Target, an HTH hxlR-type domain-containing protein from Candidatus Kaiserbacteria: MPRKLPKVCTDCPMSTATKLVGDFWLLLILRALIATSPLRFTQLVELLPGISRRTLTLKLKLAEEEGLITRTEFLVHPPRVEYAITSYGKKLKPVLTAINTFANVPK

Starting antibody Fv: VH: EVQLLESGGGLVQPGGSLRLSCAASGITISDVPQMYWVRQAPGKGLEWIGSILNIVKILTYYADSAKGRFTISRDNSKNTLYLQMNSLRAEDTAVYYCARPSEDFPGAILLWGQGTLVTVSS VL: DIQMTQSPSSLSASVGDRVTITCQASESVSSYYLAWYQQKPGKAPKLLIYRASSLQSGVPSRFSGSGSGTDFTLTISSLQPEDFATYYCQQWTLSGKILVTFGGGTKVEIK

In silico complex, binder last:
């Protein structure tokens, strides 16, 4: 059995950050919520052309579990659910700025 | 110091066209998620004209009064936002502002330009 | 579409009076996207209140905002001569065609 591949550092800050910023839809959802919060599910679908509702549901759950967003349910009629960026999630703003800067550099 | 400066206003006949410019300084507009155009007819209230969103894909939204006649665009190399106005009518006479919400509280417009006057008259 | 109805359209008050301006939305609006502006003649609007109740930096503490759902209020606790201006409420919502709506304005005149 080959053992050439080293184990990924399971608790390295860089490995953890890479999993978050390397997730295509997660990062774009966070970009939308950093740009404007709070938003309802349907508003996120409008801002994220091409995302499936199933994918959005899964990524919002992941983002909430990672402490990047909050989900607030209002007991009104009809029921209202809002998603908002947390202070921790806002710490990704400089990362998004750097990605945008790179995206605009001529080859 | 972050500033927005509108230009390109003036007198134009009904049915004519005009392009307004909003030059940004102190910010890079390719980094800005939302920008707005807002107008105000003499003696009247504020009217949102349209928005350009740069989140995932460029999205533009227009008030019914502008839809089909006005186009918002930007030129990142000139750091400038544009409002192309076609088929102008007398009721389009107004001061036109470009505007930017704060990223920290994006439902509120923090930065306004000084405005440029458009007069549509025979 | 969301409509914002502002009341009164104008008022006259004396220096030191408490002034209350109301804004009613045609449907529920998130307080996070409710803002108030002051505009003096010949000038661009100035942000006073964001998130319905938060005071913008540099705005005097006599200004306050409150409300939620469909009903929002701007209060000036003790009117000053420099508060002679027109005041606008504004909402933002992503709802298909419309992102931003302003109220019709309230002109405050000092007796």
């Amino acid at each position: 059995m080959p053992r050439k591949l080293p184990k990924v550092c399971t608790d390295c800050p860089m490995s953890t950050a890479t999993k978050l910023v390397g997730d295509f839809w997660l990062l774009l959802i966070l970009r939308a919520l950093i740009a404007t919060s709070p938003l309802r599910f349907t508003q996120l679908v409008e801002l994220l052309p091409g995302i499936s509702r199933r994918t959005l549901t899964l990524k919002l759950k992941l983002a909430e579990e990672e402490g990047l967003i909050t989900r607030t349910e209002f007991l009104v009629h009809p029921p209202r659910v809002e998603y908002a960026i947390t202070s921790y999630g806002k710490k990704l703003k400089p990362v998004l700025t750097a990605i945008n800067t790179f995206a605009n550099v001529p080859k | 110091e972050v500033q927005l400066l509108e230009s390109g206003g003036g007198l134009v006949q009904p049915g004519g066209s005009l392009r307004l410019s909003c030059a940004a300084s102190g910010i890079t507009i390719s980094d800005v998620p939302q920008m707005y155009w807002v107008r105000q007819a003499p003696g009247k209230g504020l009217e949102w004209i349209g928005s350009i969103l740069n989140i995932v894909k460029i999205l533009t939204y227009y008030a019914d009064s502008a839809k089909g006649r006005f186009t918002i665009s930007r030129d990142n190399s000139k750091n400038t936002l544009y409002l192309q106005m076609n088929s102008l009518r007398a009721e389009d006479t107004a001061v036109y502002y470009c505007a930017r919400p704060s990223e920290d509280f994006p439902g509120a417009i923090l930065l306004w330009g000084q405005g440029t006057l458009v007069t549509v008259s025979s | 579409d969301i409509q914002m109805t502002q009341s009164p359209s104008s008022l006259s008050a004396s220096v030191g009076d408490r002034v209350t301006i109301t804004c009613q939305a045609s449907e529920s609006v998130s307080s996070y996207y409710l803002a108030w502006y002051q505009q003096k003649p010949g000038k661009a609007p100035k942000l006073l209140i964001y998130r319905a109740s938060s005071l913008q930096s540099g705005v005097p503490s006599r200004f306050s905002g409150s409300g939620s759902g469909t009903d929002f209020t701007l209060t000036i606790s003790s009117l000053q001569p420099e508060d002679f201006a027109t005041y606008y409420c504004q909402q933002w919502t992503l709802s298909g065609k419309i992102l931003v709506t302003f109220g019709g304005g309230t002109k405050v005149e000092i007796k």

The site is largely helical. The heavy chain meets Leu28, Arg31, Ala32 and Ala35 on one stretch and Lys93 and Asn100 on another. The light chain covers the Thr36–Leu39 loop, and both chains reach the Gln43–Leu48 region. Binder residues carry H: or L: and are numbered sequentially along each chain, not by an antibody scheme; target residues have no prefix. All structures and binding effects here are predicted, not measured. Each step mutates the template, the best design so far.

Step 1 is H:S30T/E103L with L:R51K/L94N. H:Ser30 makes a backbone hydrogen bond to Asn100, H:Glu103 pairs with Lys93, and L:Arg51 has no steady contact. L:Leu94 lies against Gln43, Glu46 and Leu47, its backbone bonded to Gln43. Predicted affinity falls sharply. No reliable pose emerges, though removing a salt bridge and a hydrophobic contact together is a plausible cause.

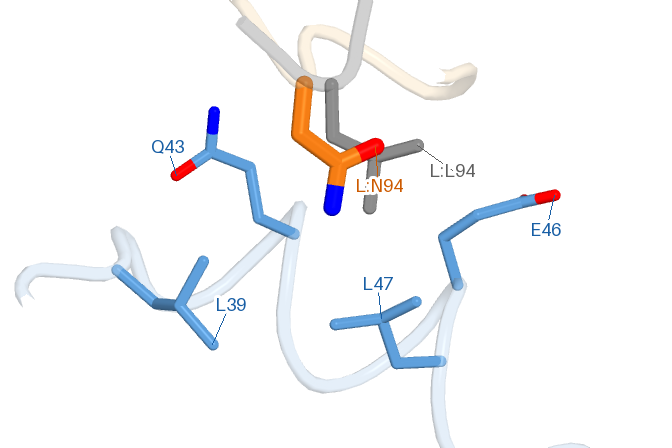
L:L94N beside Leu39, Gln43, Glu46 and Leu47, with the old side chain gray, the new one orange and target residues blue. These views use one predicted model apiece and draw its polar contacts as dashes; the discussion ignores those that don't recur across predictions.

Step 2 pairs H:V56I with L:L94F. H:Val56 rests on Leu28 and Leu48, and L:Leu94 on Gln43, Glu46 and Leu47. According to the prediction, the variant binds worse than the template. Its placement is uncertain. Both replacements are hydrophobic but larger, so one or both spaces may be tight.

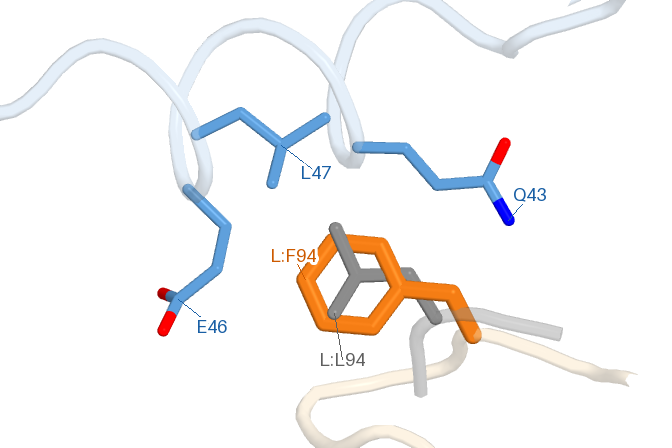
L:L94F with Gln43, Glu46 and Leu47.

Step 3 combines H:P33V and L:S30N. H:Pro33 sits on Ala35, while L:Ser30 grazes Pro38, Arg80 and Glu82. The modelled affinity far exceeds the template's, and both mutations are carried forward. H:Val33 contacts Arg31 as well as Ala35; L:Asn30 only brushes Glu82. H:Ser30 gains a hydrogen bond to Asn104, and H:Asp31 trades Asn100 for Thr97 and a salt bridge with Lys93. The contacts of H:Ile55 with Ala35 and H:Tyr61 with Glu46 disappear. Replacing the rigid proline may let CDR-H1 settle better, although the two mutations are not separated.

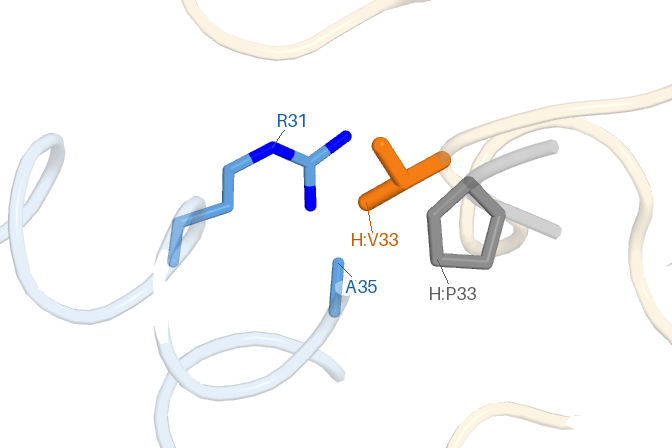
H:P33V with Arg31 and Ala35.

Step 4 makes H:T28S/V32T and L:Y32M/L99R. H:Thr28 just reaches Asn100, L:Tyr32 lies on Pro38, and H:Val32 and L:Leu99 have no steady contact. Predicted affinity rises, and the variant becomes the template. H:Ser28 hydrogen-bonds to Asn100, H:Thr32 skims Arg31, L:Met32 keeps the Pro38 contact, and L:Arg99 stays clear of the target. The added hydrogen bond may help, but no mutation can be credited alone. In this template, H:Asp31 forms its salt bridge with Arg31.

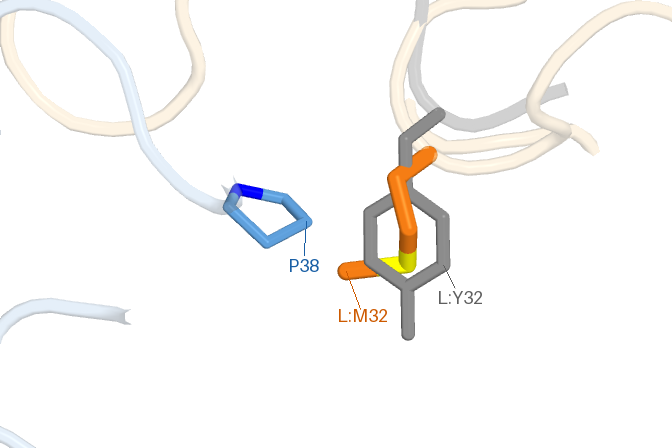
L:Y32M with Pro38.

Step 5 is H:D31N/N54R/E103D/D104W. Besides pairing with Arg31, H:Asp31 bonds to Thr97 and rests against Thr97 and Asn100. The H:Asn54 backbone bonds to Arg31; H:Glu103 grazes Ile34 and Lys93, and H:Asp104 grazes Lys90. The variant is predicted to bind far worse than the template. H:Asp103 pairs with Lys93, and H:Trp104 packs against Ile34, Lys90 and Lys93 while adding backbone bonds. However, H:Asn31 bonds only to Asn100, H:Arg54 brings positive charge close to Arg31, and the CDR-H1 serines lose their side-chain bonds. Those costs probably outweigh the CDR-H3 gains.

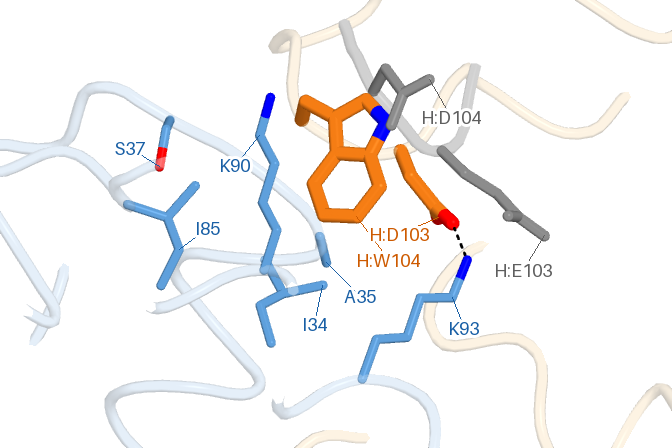
H:D104W/E103D with Ile34, Ala35, Ser37, Lys90 and Lys93.

Step 6 joins H:E103L/D104T/P106A to L:Y33D. H:Glu103 and H:Asp104 are marginal contacts, and H:Pro106 sits on Thr36. L:Tyr33 covers Thr36 and Pro38 and hydrogen-bonds to the backbone of Ser37 and Pro38. The computed affinity trails the template's by a wide margin. H:Ala106 still meets Thr36, but H:Leu103 only skims Ala35, and H:Thr104 and L:Asp33 hold nothing steadily. L:Met32 leaves Pro38 and H:Ser28 releases Asn100. Aspartate likely lacks the reach and surface with which tyrosine grips this loop.

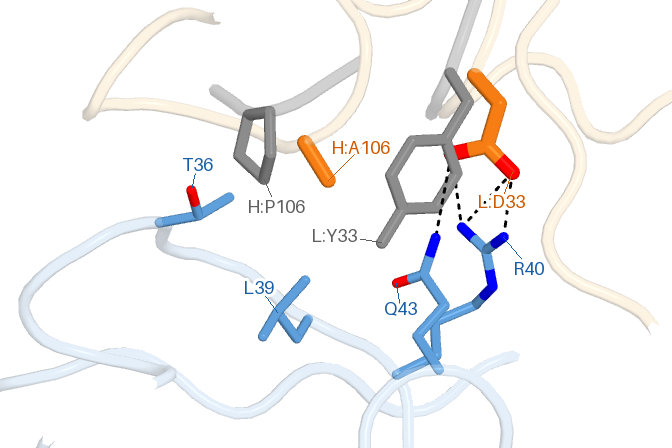
L:Y33D and H:P106A near Thr36, Leu39, Arg40 and Gln43, with the old binder laid onto the new pose.

Step 7 introduces H:V33P/N54D/F105P and L:G96R. H:Val33 contacts Arg31 and Ala35, and H:Phe105 has no steady partner. H:Asn54 and L:Gly96 bond through their backbones to Arg31 and Glu46, respectively. Predicted affinity drops steeply. H:Pro33 reaches only Ala35, H:Pro105 remains out of contact, and bonds from H:Ser28 to Asn100 and H:Ser30 to Asn104 vanish. Neither new charge makes a salt bridge: H:Asp54 simply keeps the backbone bond, and L:Arg96 only brushes Glu46. Adding prolines and removing a glycine may strain the loops.

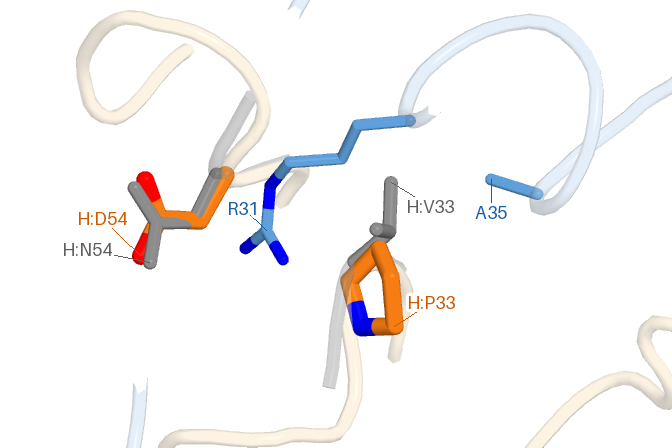
H:V33P/N54D with Arg31 and Ala35.

Step 8 is H:S30D/E103D/P106T with L:M32I. H:Ser30 bonds to Asn100 and Asn104, H:Glu103 grazes Ile34 and Lys93, H:Pro106 meets Thr36, and L:Met32 meets Pro38. The prediction has this variant binding far worse than the template. L:Ile32 retains Pro38, and H:Asp103 pairs with Lys93, though H:Arg100 also approaches that like-charged lysine. H:Asp30 holds only Asn100, H:Ser28 loses its bond, and H:Thr106 leaves Thr36. The salt bridge apparently cannot offset these changes.

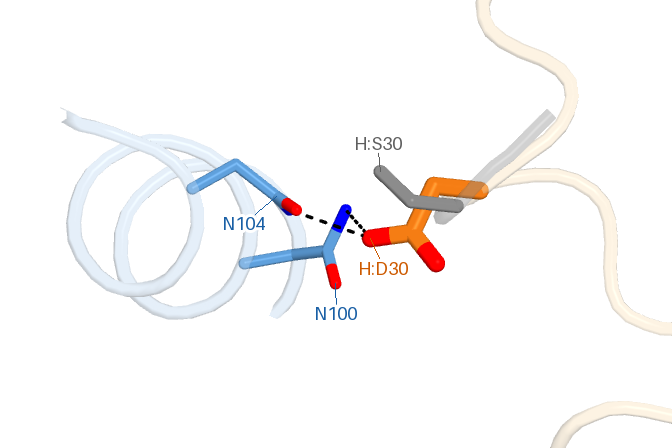
H:S30D with Asn100 and Asn104.

Step 9 makes H:S30R/L59Y. H:Ser30 links Asn100 and Asn104, and H:Leu59 lies on Pro49. The expected affinity is far below the template's. H:Tyr59 stays on Pro49, while H:Arg30 bonds to Thr101, leans on Asn104 and holds Asn100 through its backbone. H:Ser28 loses Asn100, and H:Asp31 swaps its Thr97 bond for one to Asn100. The long arginine may find its partners at its neighbours' expense.

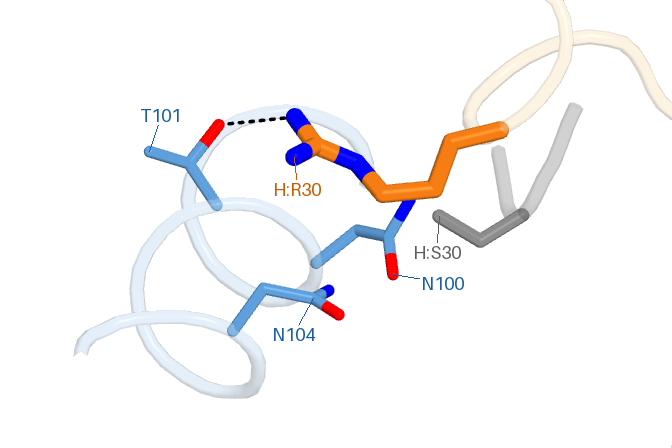
H:S30R with Asn100, Thr101 and Asn104.

Step 10 restores starting residues through H:S28T/T32V/V33P and L:R99L. H:Ser28 bonds to Asn100, H:Thr32 skims Arg31, H:Val33 contacts Arg31 and Ala35, and L:Arg99 has no steady contact. Predicted affinity falls. H:Thr28, H:Val32 and L:Leu99 have no steady partner, H:Pro33 touches only Ala35, and H:Val56 loses a contact with Trp25. Since L:Asn30 and L:Met32 remain, the restored positions as a group evidently contribute, most likely through CDR-H1.

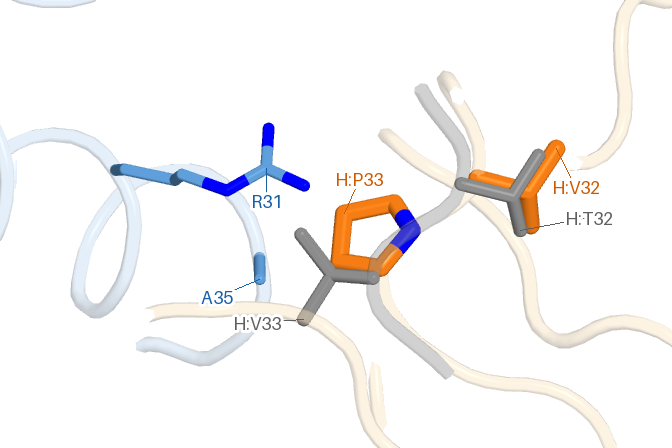
H:V33P/T32V with Arg31 and Ala35.

Step 11 combines H:D31Q/Q34E with L:N30Y/K97L. H:Asp31 engages Arg31, Thr97 and Asn100. H:Gln34 lightly touches Thr36, as L:Asn30 does Pro38 and Glu82, and L:Lys97 does Glu46. According to the prediction, binding is far weaker than the template's. H:Gln31 bonds to Asn100, Thr101 and the Thr97 backbone, and L:Tyr30 packs against Pro38 and Glu82, bonding to the latter. H:Glu34 and L:Leu97 lose contact. The Arg31 salt bridge and the CDR-H1 serines' side-chain bonds are gone, and the new contacts seem poor substitutes.

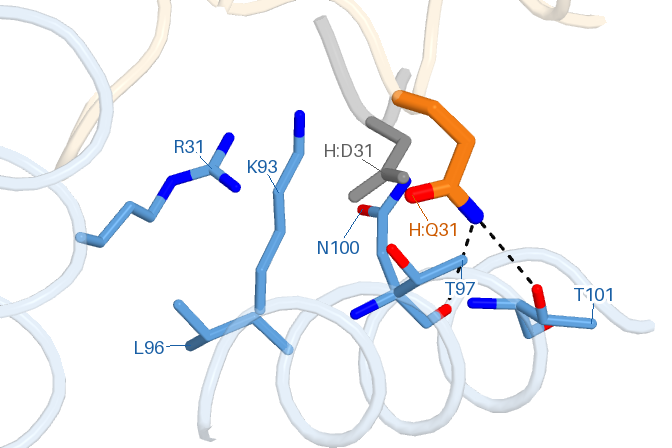
H:D31Q with Arg31, Thr97, Asn100 and Thr101.

Step 12 pairs H:E103Q with L:L94S. H:Glu103 grazes Ile34 and Lys93, while L:Leu94 spans Gln43, Glu46 and Leu47. The modelled affinity trails the template's. H:Gln103 keeps the same light contacts, but L:Ser94 holds only Gln43. Bonds from L:Gly96 to Glu46 and H:Ser28 to Asn100 are also lost. Serine is probably too small to cover this patch, though losing the charge near Lys93 may also count.

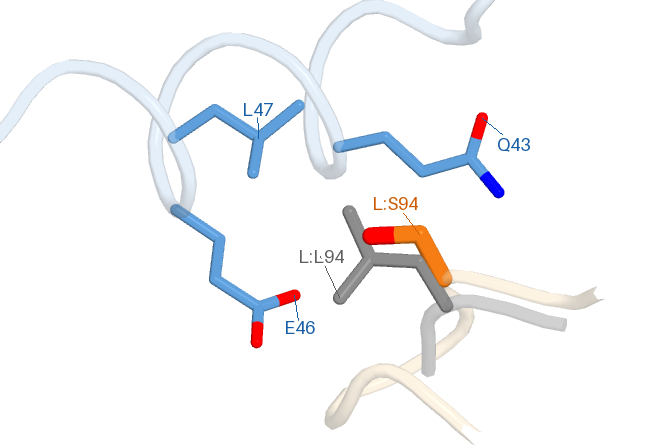
L:L94S with Gln43, Glu46 and Leu47.

Step 13 is H:D31K/I55R/P106V with L:L94V. H:Asp31 pairs with Arg31, and H:Ile55 nestles against Arg31, Ala32 and Leu47, its backbone bonded to Arg31. H:Pro106 meets Thr36, and L:Leu94 spans Gln43, Glu46 and Leu47. Predicted affinity falls heavily. The model finds no dependable pose, but new positive charges beside Arg31 would be expected to repel it.

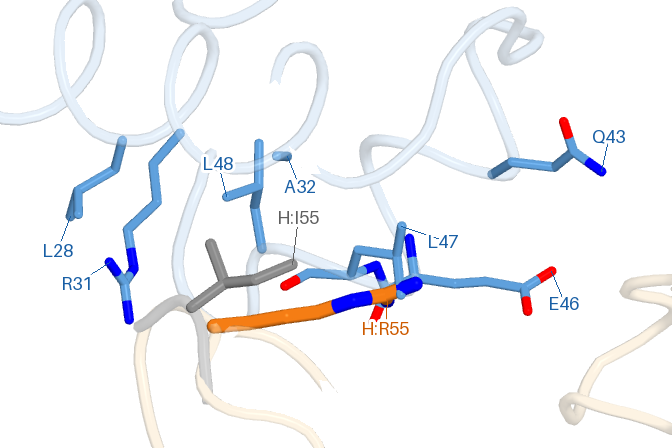
H:I55R near Arg31, Ala32 and Leu47, with the variant laid onto the template's pose.

Step 14 makes H:D31E/T32D/L59W and L:S95N. H:Asp31 engages Arg31, Thr97 and Asn100, and H:Leu59 lies on Pro49. H:Thr32 and L:Ser95 skim Arg31 and Glu46, respectively. The variant is predicted to bind far worse than the template. H:Trp59 and L:Asn95 keep the old contacts, but H:Glu31 merely rests on Thr97, H:Asp32 has no steady partner, and the CDR-H1 serines lose their side-chain bonds. Negative charge alone seems insufficient at H:31; aspartate's length may matter too.

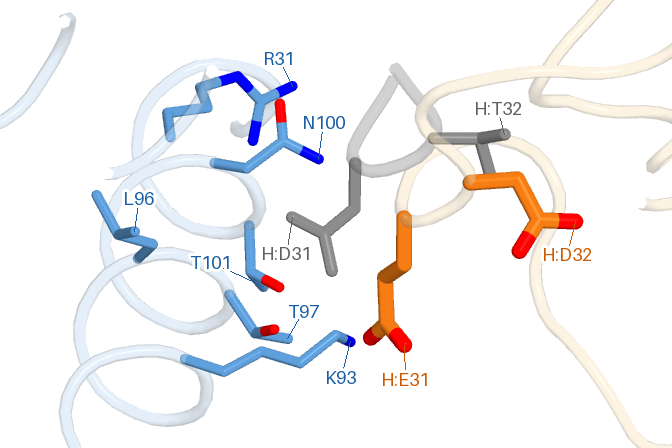
H:D31E/T32D with Arg31, Thr97 and Asn100.

Step 15 joins H:I55D/P106W to L:Y33L/L94T. H:Ile55 sits among Arg31, Ala32 and Leu47, H:Pro106 and L:Tyr33 hold the Thr36 loop, and L:Leu94 spans Gln43, Glu46 and Leu47. The computed affinity falls far short of the template's. The pose is unresolved, so causes are speculative. Aspartate would place a charge against Ala32 and Leu47, and leucine lacks the tyrosine hydroxyl suited to bonding with the loop backbone.

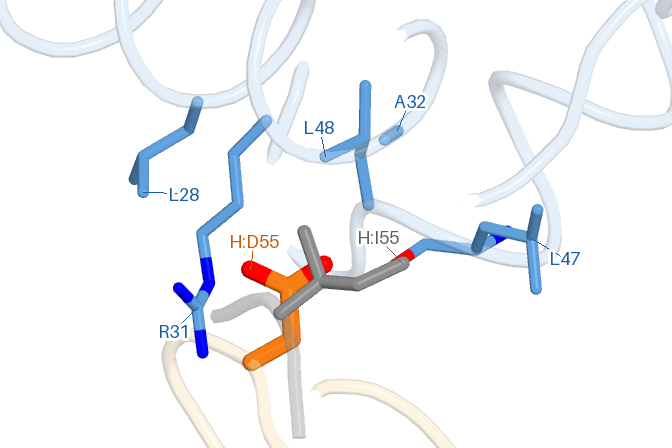
H:I55D near Arg31, Ala32 and Leu47, with the variant laid onto the template's pose.

Step 16 is H:N54E/I55F. Both original residues bond to Arg31 through their backbones, and H:Ile55 also packs against Arg31, Ala32 and Leu47. Predicted affinity declines sharply, and the binder cannot be placed with confidence. Phenylalanine may fit the isoleucine's space poorly, or glutamate may disturb the backbone that holds Arg31.

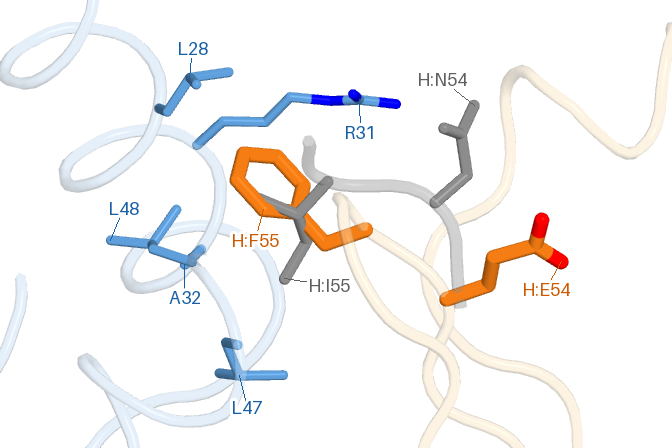
H:I55F/N54E with Leu28, Arg31, Ala32, Leu47 and Leu48.

The best design overall is the template from step 4, carrying H:T28S/V32T/P33V and L:S30N/Y32M/L99R. It has a confidently modelled interface and is predicted to bind far better than the start.

Final sequence: VH: EVQLLESGGGLVQPGGSLRLSCAASGISISDTVQMYWVRQAPGKGLEWIGSILNIVKILTYYADSAKGRFTISRDNSKNTLYLQMNSLRAEDTAVYYCARPSEDFPGAILLWGQGTLVTVSS VL: DIQMTQSPSSLSASVGDRVTITCQASESVNSMYLAWYQQKPGKAPKLLIYRASSLQSGVPSRFSGSGSGTDFTLTISSLQPEDFATYYCQQWTLSGKIRVTFGGGTKVEIK

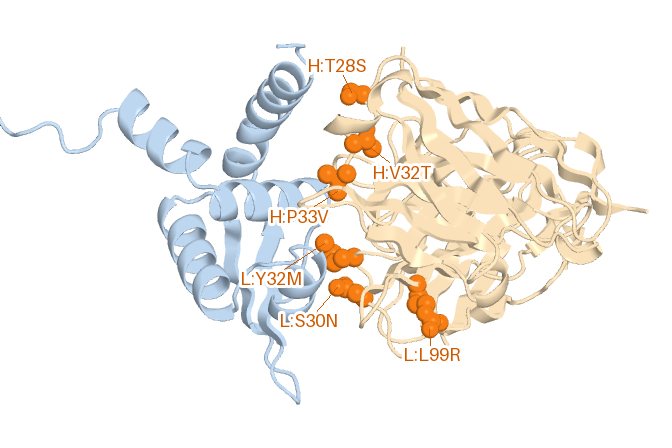
The final complex, with the target pale blue, the binder pale orange and side chains that differ from the start as orange spheres.

The predictions favor short polar side chains facing Thr97, Asn100 and Asn104: serines at H:28 and H:30, and aspartate at H:31, which also pairs with Arg31. That arginine is further held by H:Val33 and the backbones of H:Asn54 and H:Ile55. The patch formed by Trp25, Leu28, Ala32, Leu47, Leu48 and Pro49 suits medium-sized aliphatic residues, namely H:Ile55, H:Val56 and H:Leu59. The Thr36–Pro38 loop takes L:Tyr33, with its ring and hydroxyl, supported by L:Met32, L:Trp92 and H:Pro106. L:Leu94 covers Gln43, Glu46 and Leu47, while the L:Gly96 backbone bonds to Glu46.

Because mutations come in groups, these single-position preferences are inferences. The predictions argue against positive charge near Arg31, proline at H:33, charged or aromatic residues at H:55, and smaller or bulkier replacements for L:Leu94. They also disfavor new contacts near Lys93 or Glu82 when these come with a loss of CDR-H1 hydrogen bonds.